How do you grip a patch of protein that offers so little to hold? The target here was D,D-heptose 1,7-bisphosphate phosphatase from Mycobacterium, and the site was a helical surface rich in alanine, bordered by arginines. Alanines present only a methyl group and the backbone beside it, while arginines present long, mobile, positively charged arms. A nanobody had to accommodate both.

Here is the target: MDLRNVRTVFLDRDGTINVKAAEGEYIRSPEELVLLPGAATAIAALNAAGLRTVLVTNQRWLSEPSSDSTYFVAIQDRLSQLLAAQGAHLDAAYHCPHAANSCDCRKPLGGMLIRAAVEHGFDVAESVMIGDSDADVQAGRAAGAMTVLLRAGGADNADFVVADLAAAVRLILA

And here is the starting nanobody: DVQLQESGGGLVQAGGSLRLSCAASGSWSDFNIMGWWRQAPGKEREFVARISRSGSTFLADSVKGRFTISIDSAENTLALQMNRLKPEDTAVYYCFAYDEDLYWGQGTQVTVSS

A model of the two together, with the target as the first chain:
Amino acid sequence: MDLRNVRTVFLDRDGTINVKAAEGEYIRSPEELVLLPGAATAIAALNAAGLRTVLVTNQRWLSEPSSDSTYFVAIQDRLSQLLAAQGAHLDAAYHCPHAANSCDCRKPLGGMLIRAAVEHGFDVAESVMIGDSDADVQAGRAAGAMTVLLRAGGADNADFVVADLAAAVRLILA
Amino acid sequence: DVQLQESGGGLVQAGGSLRLSCAASGSWSDFNIMGWWRQAPGKEREFVARISRSGSTFLADSVKGRFTISIDSAENTLALQMNRLKPEDTAVYYCFAYDEDLYWGQGTQVTVSS
């Protein structure tokens, strides 16, 4: 499988599109959502290339008894606003709100990718999963997508390793 | 800032051909990806075709086999050859280019009469 046949791009959120929270923390309000440099323009390029863009994100904090899902909705609305300000959009979004070991959708499992493929009628083999963590790579592999890891240096099981989302987009569109 | 300008649009009978061109104020060799979108009256914009710097092409299913996208290095133009045109191809056609920024042309009208 090579990247020239890709029709769908799965995107992690935290650490891929936006600056992620400190270790052990979560983005819990729209004010905390800050895009990574170049992320919106990279997504706009994927849109212009006619590729489907699908967000897949773990949000375990939503399993906490004190969590309020209206804050998550506000965060996602803010994300859409920030992207739209630079001419970008996401075609679909999926999140896993579950506690550990209670679902099939939490990355490193591939359930969100499979569900998106079923719901939107596309072949996951013609897709790529881009993320900044090993869980993203494993979710992509589990679903049968190609994988791109955003990491400076180091070896791992991803099909490709690049520095950031802009570099991933240039690789995919090469 | 890069400027893109489409030309070659017009009126053509069904079954006919047109060739659209897109001129850039810079060299097409400077872009990673370039291509065409279209928008029919009352409809959402629709992807048509793209070509990468390496020459890899991808066409929408609705135009595959009828349209060809190319770069003419000598003329420094992005081209869309449209054959066996149908009334459903009637739209404003926009070119785009991406390097680190995304640029769009102003559009050229294509009208296919039955």

Every structure and binding outcome you'll hear about was computed, and none was measured. I'll number residues sequentially along each chain, without an antibody numbering scheme, and edited positions always belong to the binder.

At the outset, the binder's W37, F96, L102 and W104 gathered around target A48, with W37 hydrogen bonding to its backbone. Binder F47 lay against target A49 and G50, while the three CDR loops reached outward. This was the first working design, the one to beat.

Here's what Y to H at position 98 and L to M at position 102, both in CDR3, did to this binder: they sharply lowered its predicted affinity. H98 still touched target A45, and M102 added A45 to leucine's contacts with target A44 and A48. Those contacts didn't explain the drop, though a smaller, more polar ring may have suited the alanines poorly.

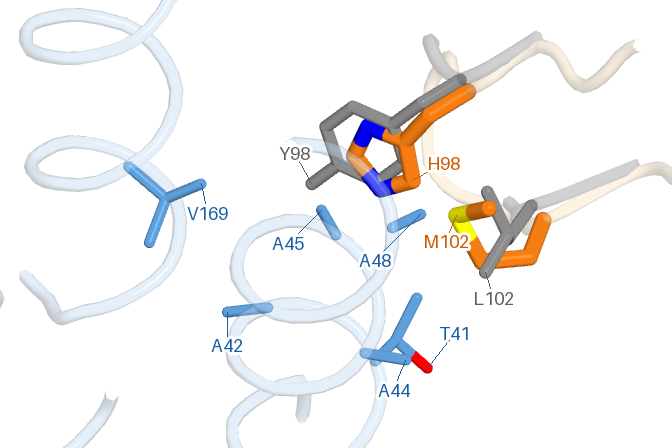
Y to H at position 98 and L to M at position 102 near target A44, A45 and A48, with old side chains gray, new ones orange and target residues blue. In every panel, a dashed line is a polar contact in that particular model; some don't hold up in repeat predictions, and the text doesn't count them.

The next design combined R to W at position 50, S to I at position 54, E to S at position 100 and L to M at position 102. For predicted binding, this was highly detrimental, and no reliable complex emerged. In CDR2, R50 had hydrogen bonded to the backbone of target A49, while S54 and E100 had only grazed the target. A rigid indole may have fitted badly there, but no edit could be singled out.

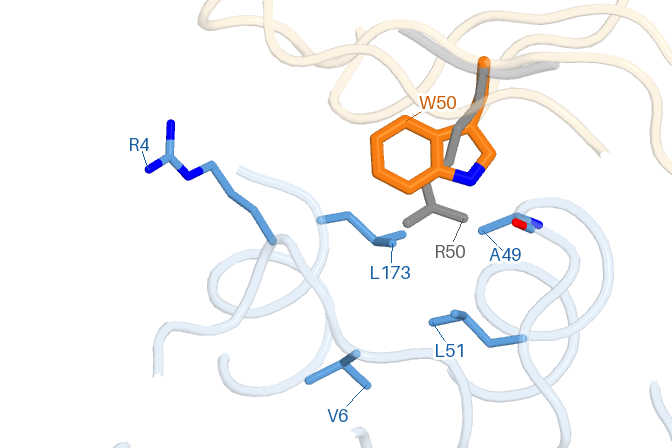
R to W at position 50, laid onto the earlier pose near target A49, L51 and L173.

With S to A at position 56 and F to Y at position 96, the binder was predicted to bind far worse. A56, in CDR2, still only brushed target R4. Y96, in CDR3, stayed against target A48 and even added a hydrogen bond to its backbone. Burying a hydroxyl costs it its water, so perhaps that bond didn't pay its way.

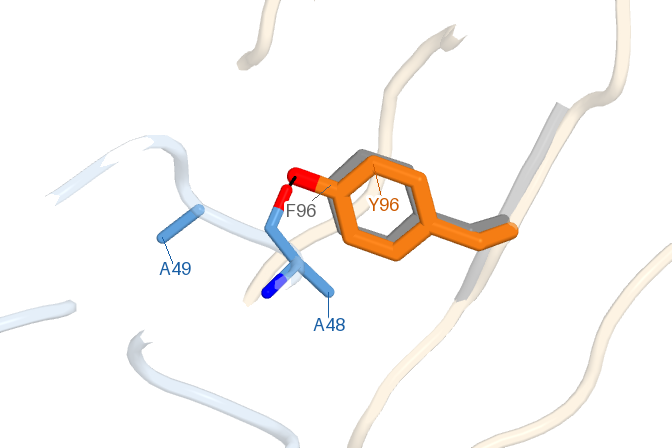
F to Y at position 96 beside target A48 and A49.

Bottom line on N to Y at position 32 and S to F at position 56: improved predicted binding. Y32, in CDR1, rested on target R170 as asparagine had, and F56 turned a glancing touch into packing against target R4. Binder E100 also gained a salt bridge with R170. Aromatic faces lie well against arginine, which plausibly helped at either position. This became the working design, with both edits carried forward.

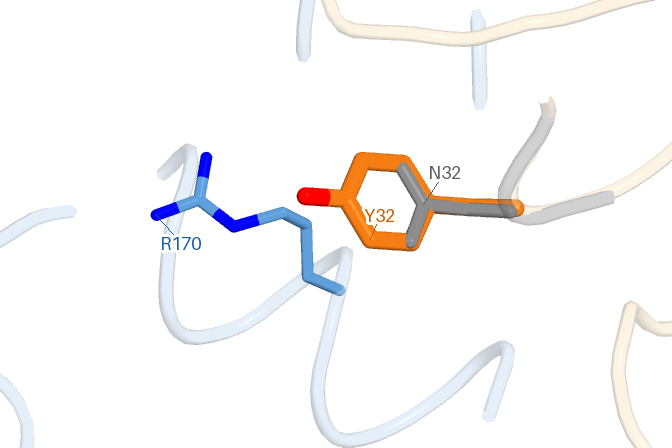
N to Y at position 32 beside target R170.

Then came I to L at position 33, S to R at position 52, F to V at position 56 and L to N at position 102. Think of these as a large downgrade to predicted binding. The pose shifted. L33 moved from target L173 to A48 and A49, R52 settled against L173, V56 let go of target R4, and N102 traded alanine packing for a hydrogen bond to the backbone of target T41. Binder W37 lost its hydrogen bond and F47 its packing, which the new contacts apparently couldn't replace.

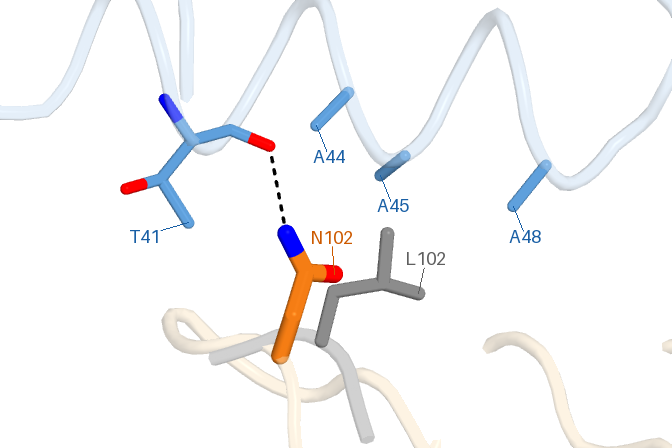
L to N at position 102 near target T41, A44 and A48.

Here's what S to F at position 54 and Y to F at position 98 did: they lowered predicted affinity. F54 pressed against target A174, which serine had hardly reached, and F98 stayed on target A45. But the salt bridge from binder E100 to target R170 disappeared, perhaps outweighing the added packing.

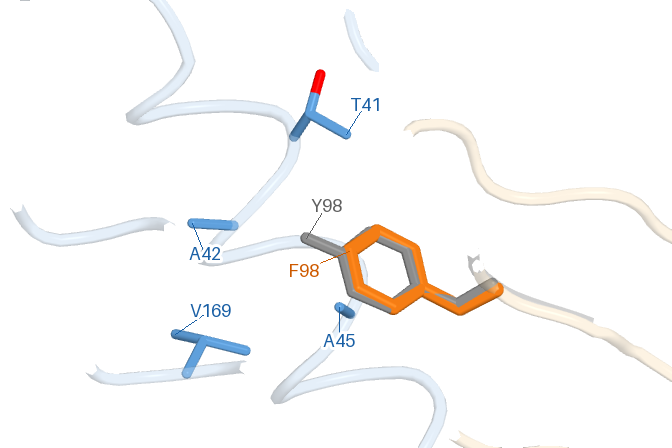
Y to F at position 98 near target T41, A45 and V169.

For predicted binding, F to Y at position 56 with F to D at position 58 was detrimental. Y56 kept its packing on target R4 and added a hydrogen bond to that residue's backbone. D58, also in CDR2, swapped packing on target R7 for a salt bridge. Yet binder R50 now sat near R7, positive against positive. An exposed salt bridge may have been poor compensation for that repulsion and the missing ring.

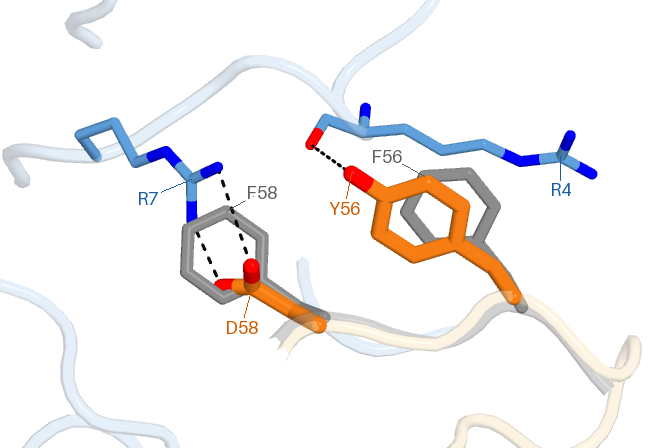
F to Y at position 56 and F to D at position 58 beside target R4 and R7.

With R to Y at position 50 and E to R at position 100, the binder was expected to bind far worse, and it couldn't be placed with confidence. R50 had held the backbone of target A49, and E100 had paired with target R170. Reversing that charge presumably invited repulsion, though the ring at position 50 could also have been responsible.

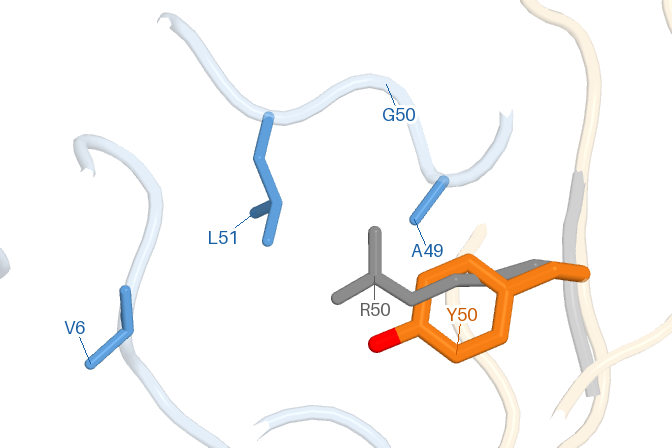
R to Y at position 50, laid onto the earlier pose near target A49, G50 and L51.

Another design made S to R at position 52, F to L at position 56, F to W at position 58 and L to Y at position 102. Bottom line: much poorer predicted binding, with no trustworthy pose. S52 had skimmed target L173 and A174, F56 and F58 had covered target R4 and R7, and L102 had met target A44 and A48. Most replacements were bulkier, so crowding was one possible cause.

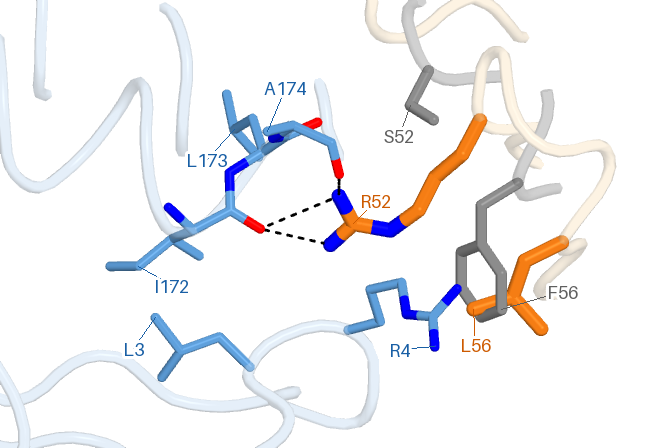
S to R at position 52 and F to L at position 56 near target R4, L173 and A174.

Think of R to K at position 50 with Y to I at position 98 as a steep downgrade to predicted binding. The complex was too uncertain to read contacts from. Lysine kept the charge but lacked the guanidinium of the arginine that had bonded to target A49, and isoleucine removed the ring from target A45. This design couldn't separate those changes.

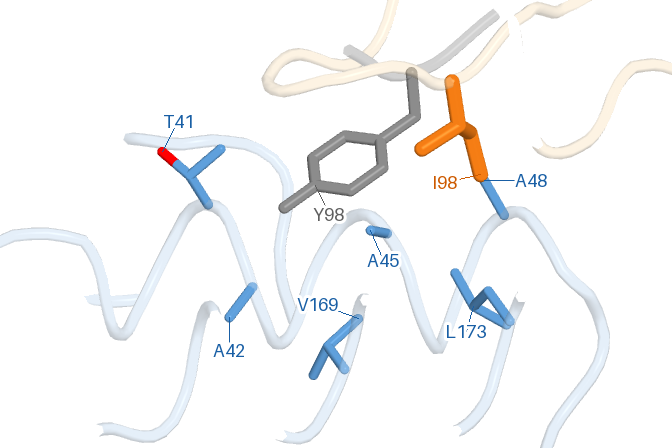
Y to I at position 98 near target T41, A45 and A48.

Here's what R to K at position 53 and Y to F at position 98 did: they raised predicted affinity. Neither residue at position 53, in CDR2, held a steady contact. F98 now lay against target T41 as well as A45, plausibly because a ring without a hydroxyl suited their methyl groups. Binder W37 gained target G50 and F58 gained target N5, while L102 lost target A44 and W104 lost A48. F98 had fared worse alongside F54, so its partner evidently mattered. Both edits entered the working design.

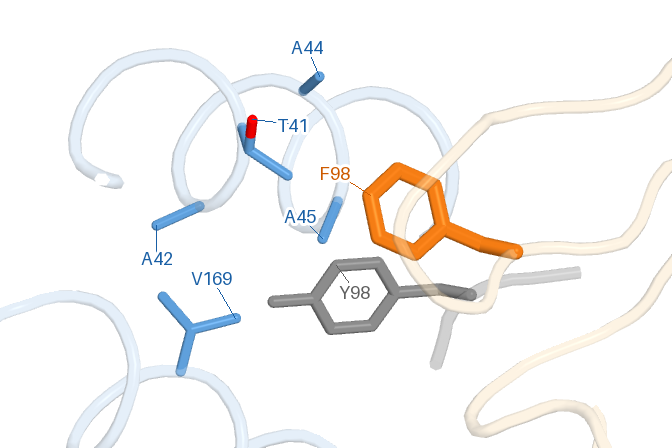
Y to F at position 98 near target T41, A44 and A45.

For predicted binding, S to G at position 52 with F to R at position 58 was detrimental. Glycine gave up serine's hydrogen bond to the backbone of target A174, although binder S54 picked one up. R58 exchanged packing on target N5 and R7 for a hydrogen bond to the backbone of target R4, leaving its charge near R7. Repulsion with little packing to offset it may have been the cost.

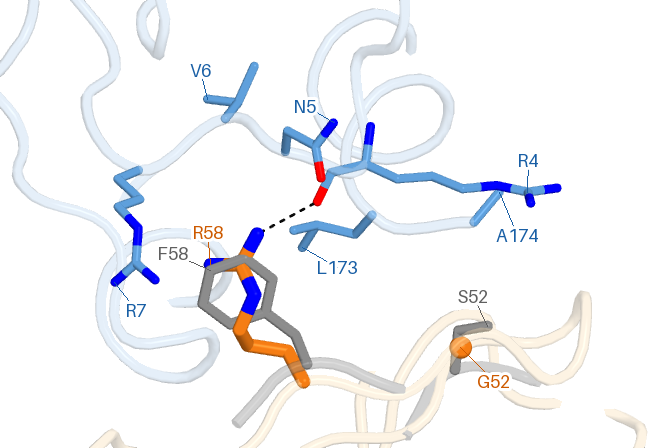
S to G at position 52 and F to R at position 58 near target R4, R7 and A174.

With Y to F at position 32, F to S at position 56, F to M at position 58 and F to Y at position 96, the binder was predicted to bind worse. F32 spread from target R170 onto L173 and A174, and Y96 again bonded to the backbone of target A48. But S56 and M58 only brushed the target, where rings had covered its R4, N5 and R7. Uncovering that edge seemed a likely contributor.

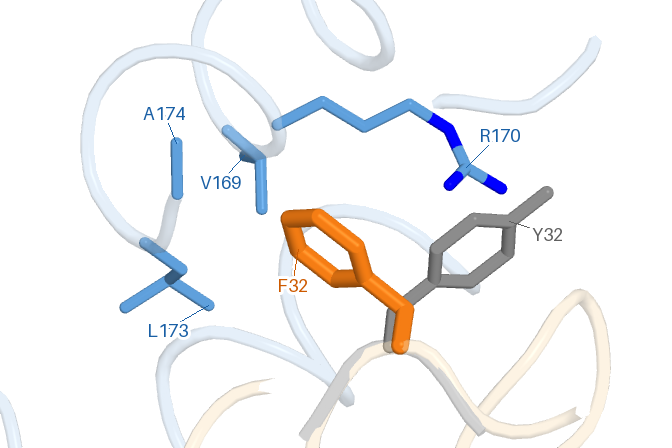
Y to F at position 32 near target R170, L173 and A174.

Now take W to I at position 28, I to V at position 33, S to G at position 52 and F to R at position 58. Bottom line: improved predicted binding. Position 28 made no steady contact before or after, and V33 stayed on target L173. G52 again gave up its position's bond to target A174. This time, though, R58 packed against target R7, despite their like charges, and hydrogen bonded to the backbone of target N5 and V6. Binder S54 bonded to target R4 and A174, and F56 reached N5, although binder D61 lost a salt bridge with R7.

G52 and R58 had lost ground on their own, so the CDR1 edits made the difference, perhaps by letting CDR2 seat differently. All four were carried into the working design.

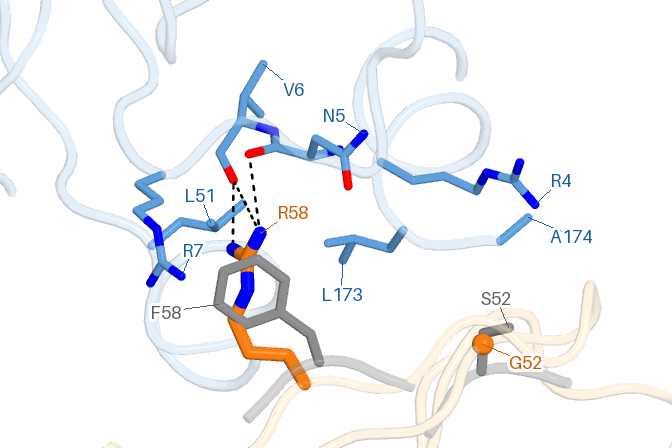
S to G at position 52 and F to R at position 58 near target N5, V6, R7 and A174.

Think of R to P at position 58 and L to P at position 102 as a large downgrade to predicted binding. P58 lost the hold on target N5, V6 and R7, and P102 left target A44 and A48, merely grazing T41. Proline can't donate hydrogen bonds and constrains the backbone, so either edit could have disturbed the fit.

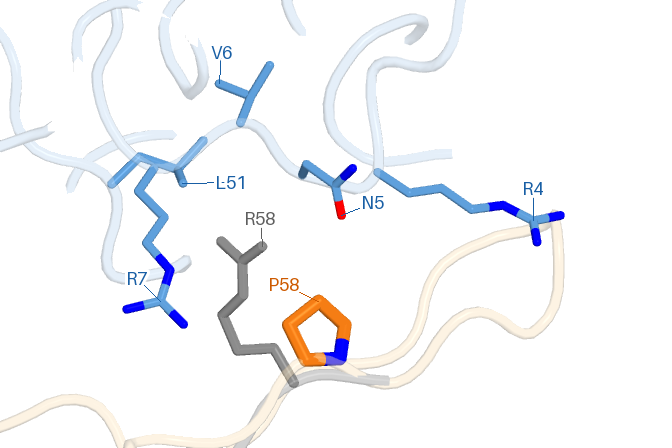
R to P at position 58 near target N5, V6 and R7.

Here's what R to N at position 50 and S to F at position 54 did: they sharply lowered predicted affinity. N50 preserved both the packing and the backbone bond at target A49. F54, however, replaced serine's hydrogen bonds to target R4 and A174 with packing on A174, and binder R58 switched from the backbone of target N5 and V6 to that of I172. Disruption of this polar network was a plausible cause.

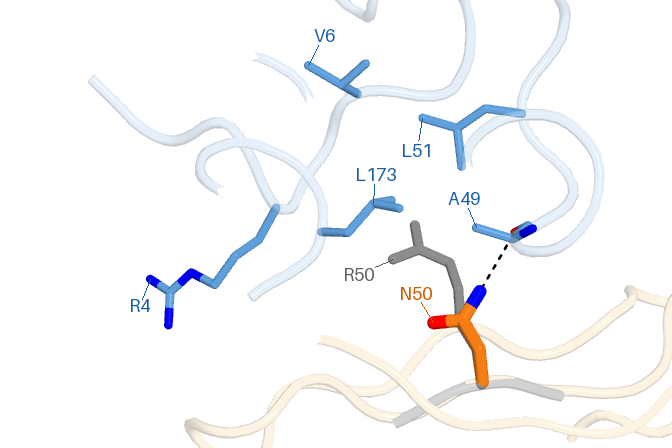
R to N at position 50 near target A49, L51 and L173.

For predicted binding, R to K at position 50 with D to P at position 99 was roughly neutral. K50 packed on target A49 without the hydrogen bond, and P99, in CDR3, gave up only a faint touch on target R170. Binder S54 lost its bond to target R4, and F56 slipped off N5. So arginine wasn't indispensable at position 50, which cast suspicion on I98 in the earlier lysine design, though the backgrounds differed. The working design stayed as it was.

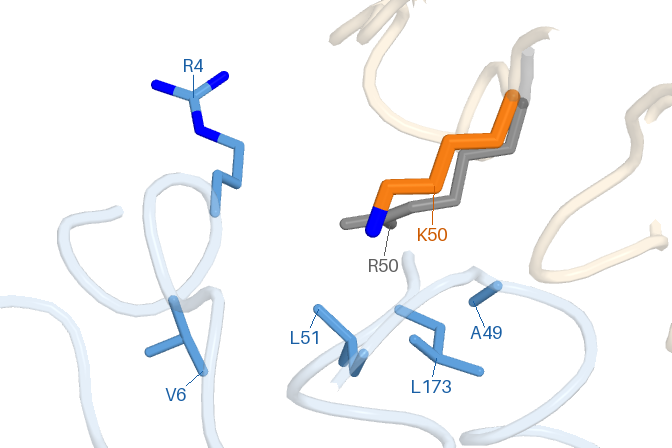
R to K at position 50 near target A49, L51 and L173.

The best design overall was therefore the one that brought in I28, V33, G52 and R58 on top of Y32, K53, F56 and F98. It was predicted to bind far better than the start, with a confidently modelled interface.

Here is its sequence: DVQLQESGGGLVQAGGSLRLSCAASGSISDFYVMGWWRQAPGKEREFVARIGKSGFTRLADSVKGRFTISIDSAENTLALQMNRLKPEDTAVYYCFAFDEDLYWGQGTQVTVSS

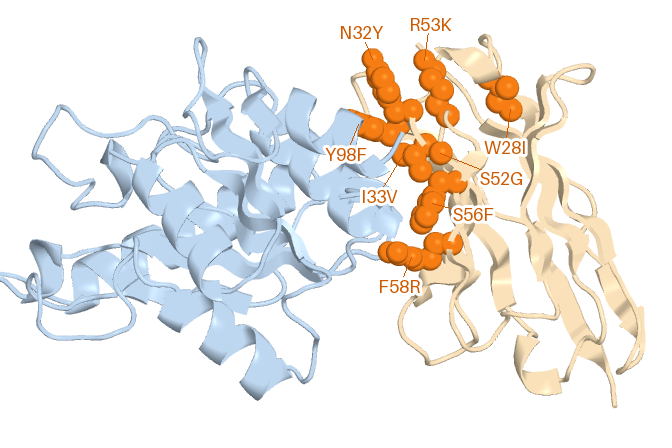
The final complex, with the target pale blue, the binder pale orange and side chains that differ from the start as orange spheres.

So what did this target want? Over its alanines, the predictions favored a nonpolar cover: binder W37, F96, L102 and W104 around target A48, F47 on A49 and G50, F98 on A45, and V33 on L173. At its arginines, they favored binder rings at positions 32 and 56, with E100 opposite target R170. Along the exposed target backbone, they favored a small hydrogen bonding residue at binder position 54 and a long, positive one at position 50. R58 was favored only in company with the CDR1 edits.

The predictions went against designs with rings at positions 50 or 54, tyrosine at 96, no ring at 56 or 98, or leucine replaced at 102. Those edits all came in combinations, so treat them as cautions. And an added hydrogen bond or salt bridge was never, in itself, a guarantee of better predicted binding.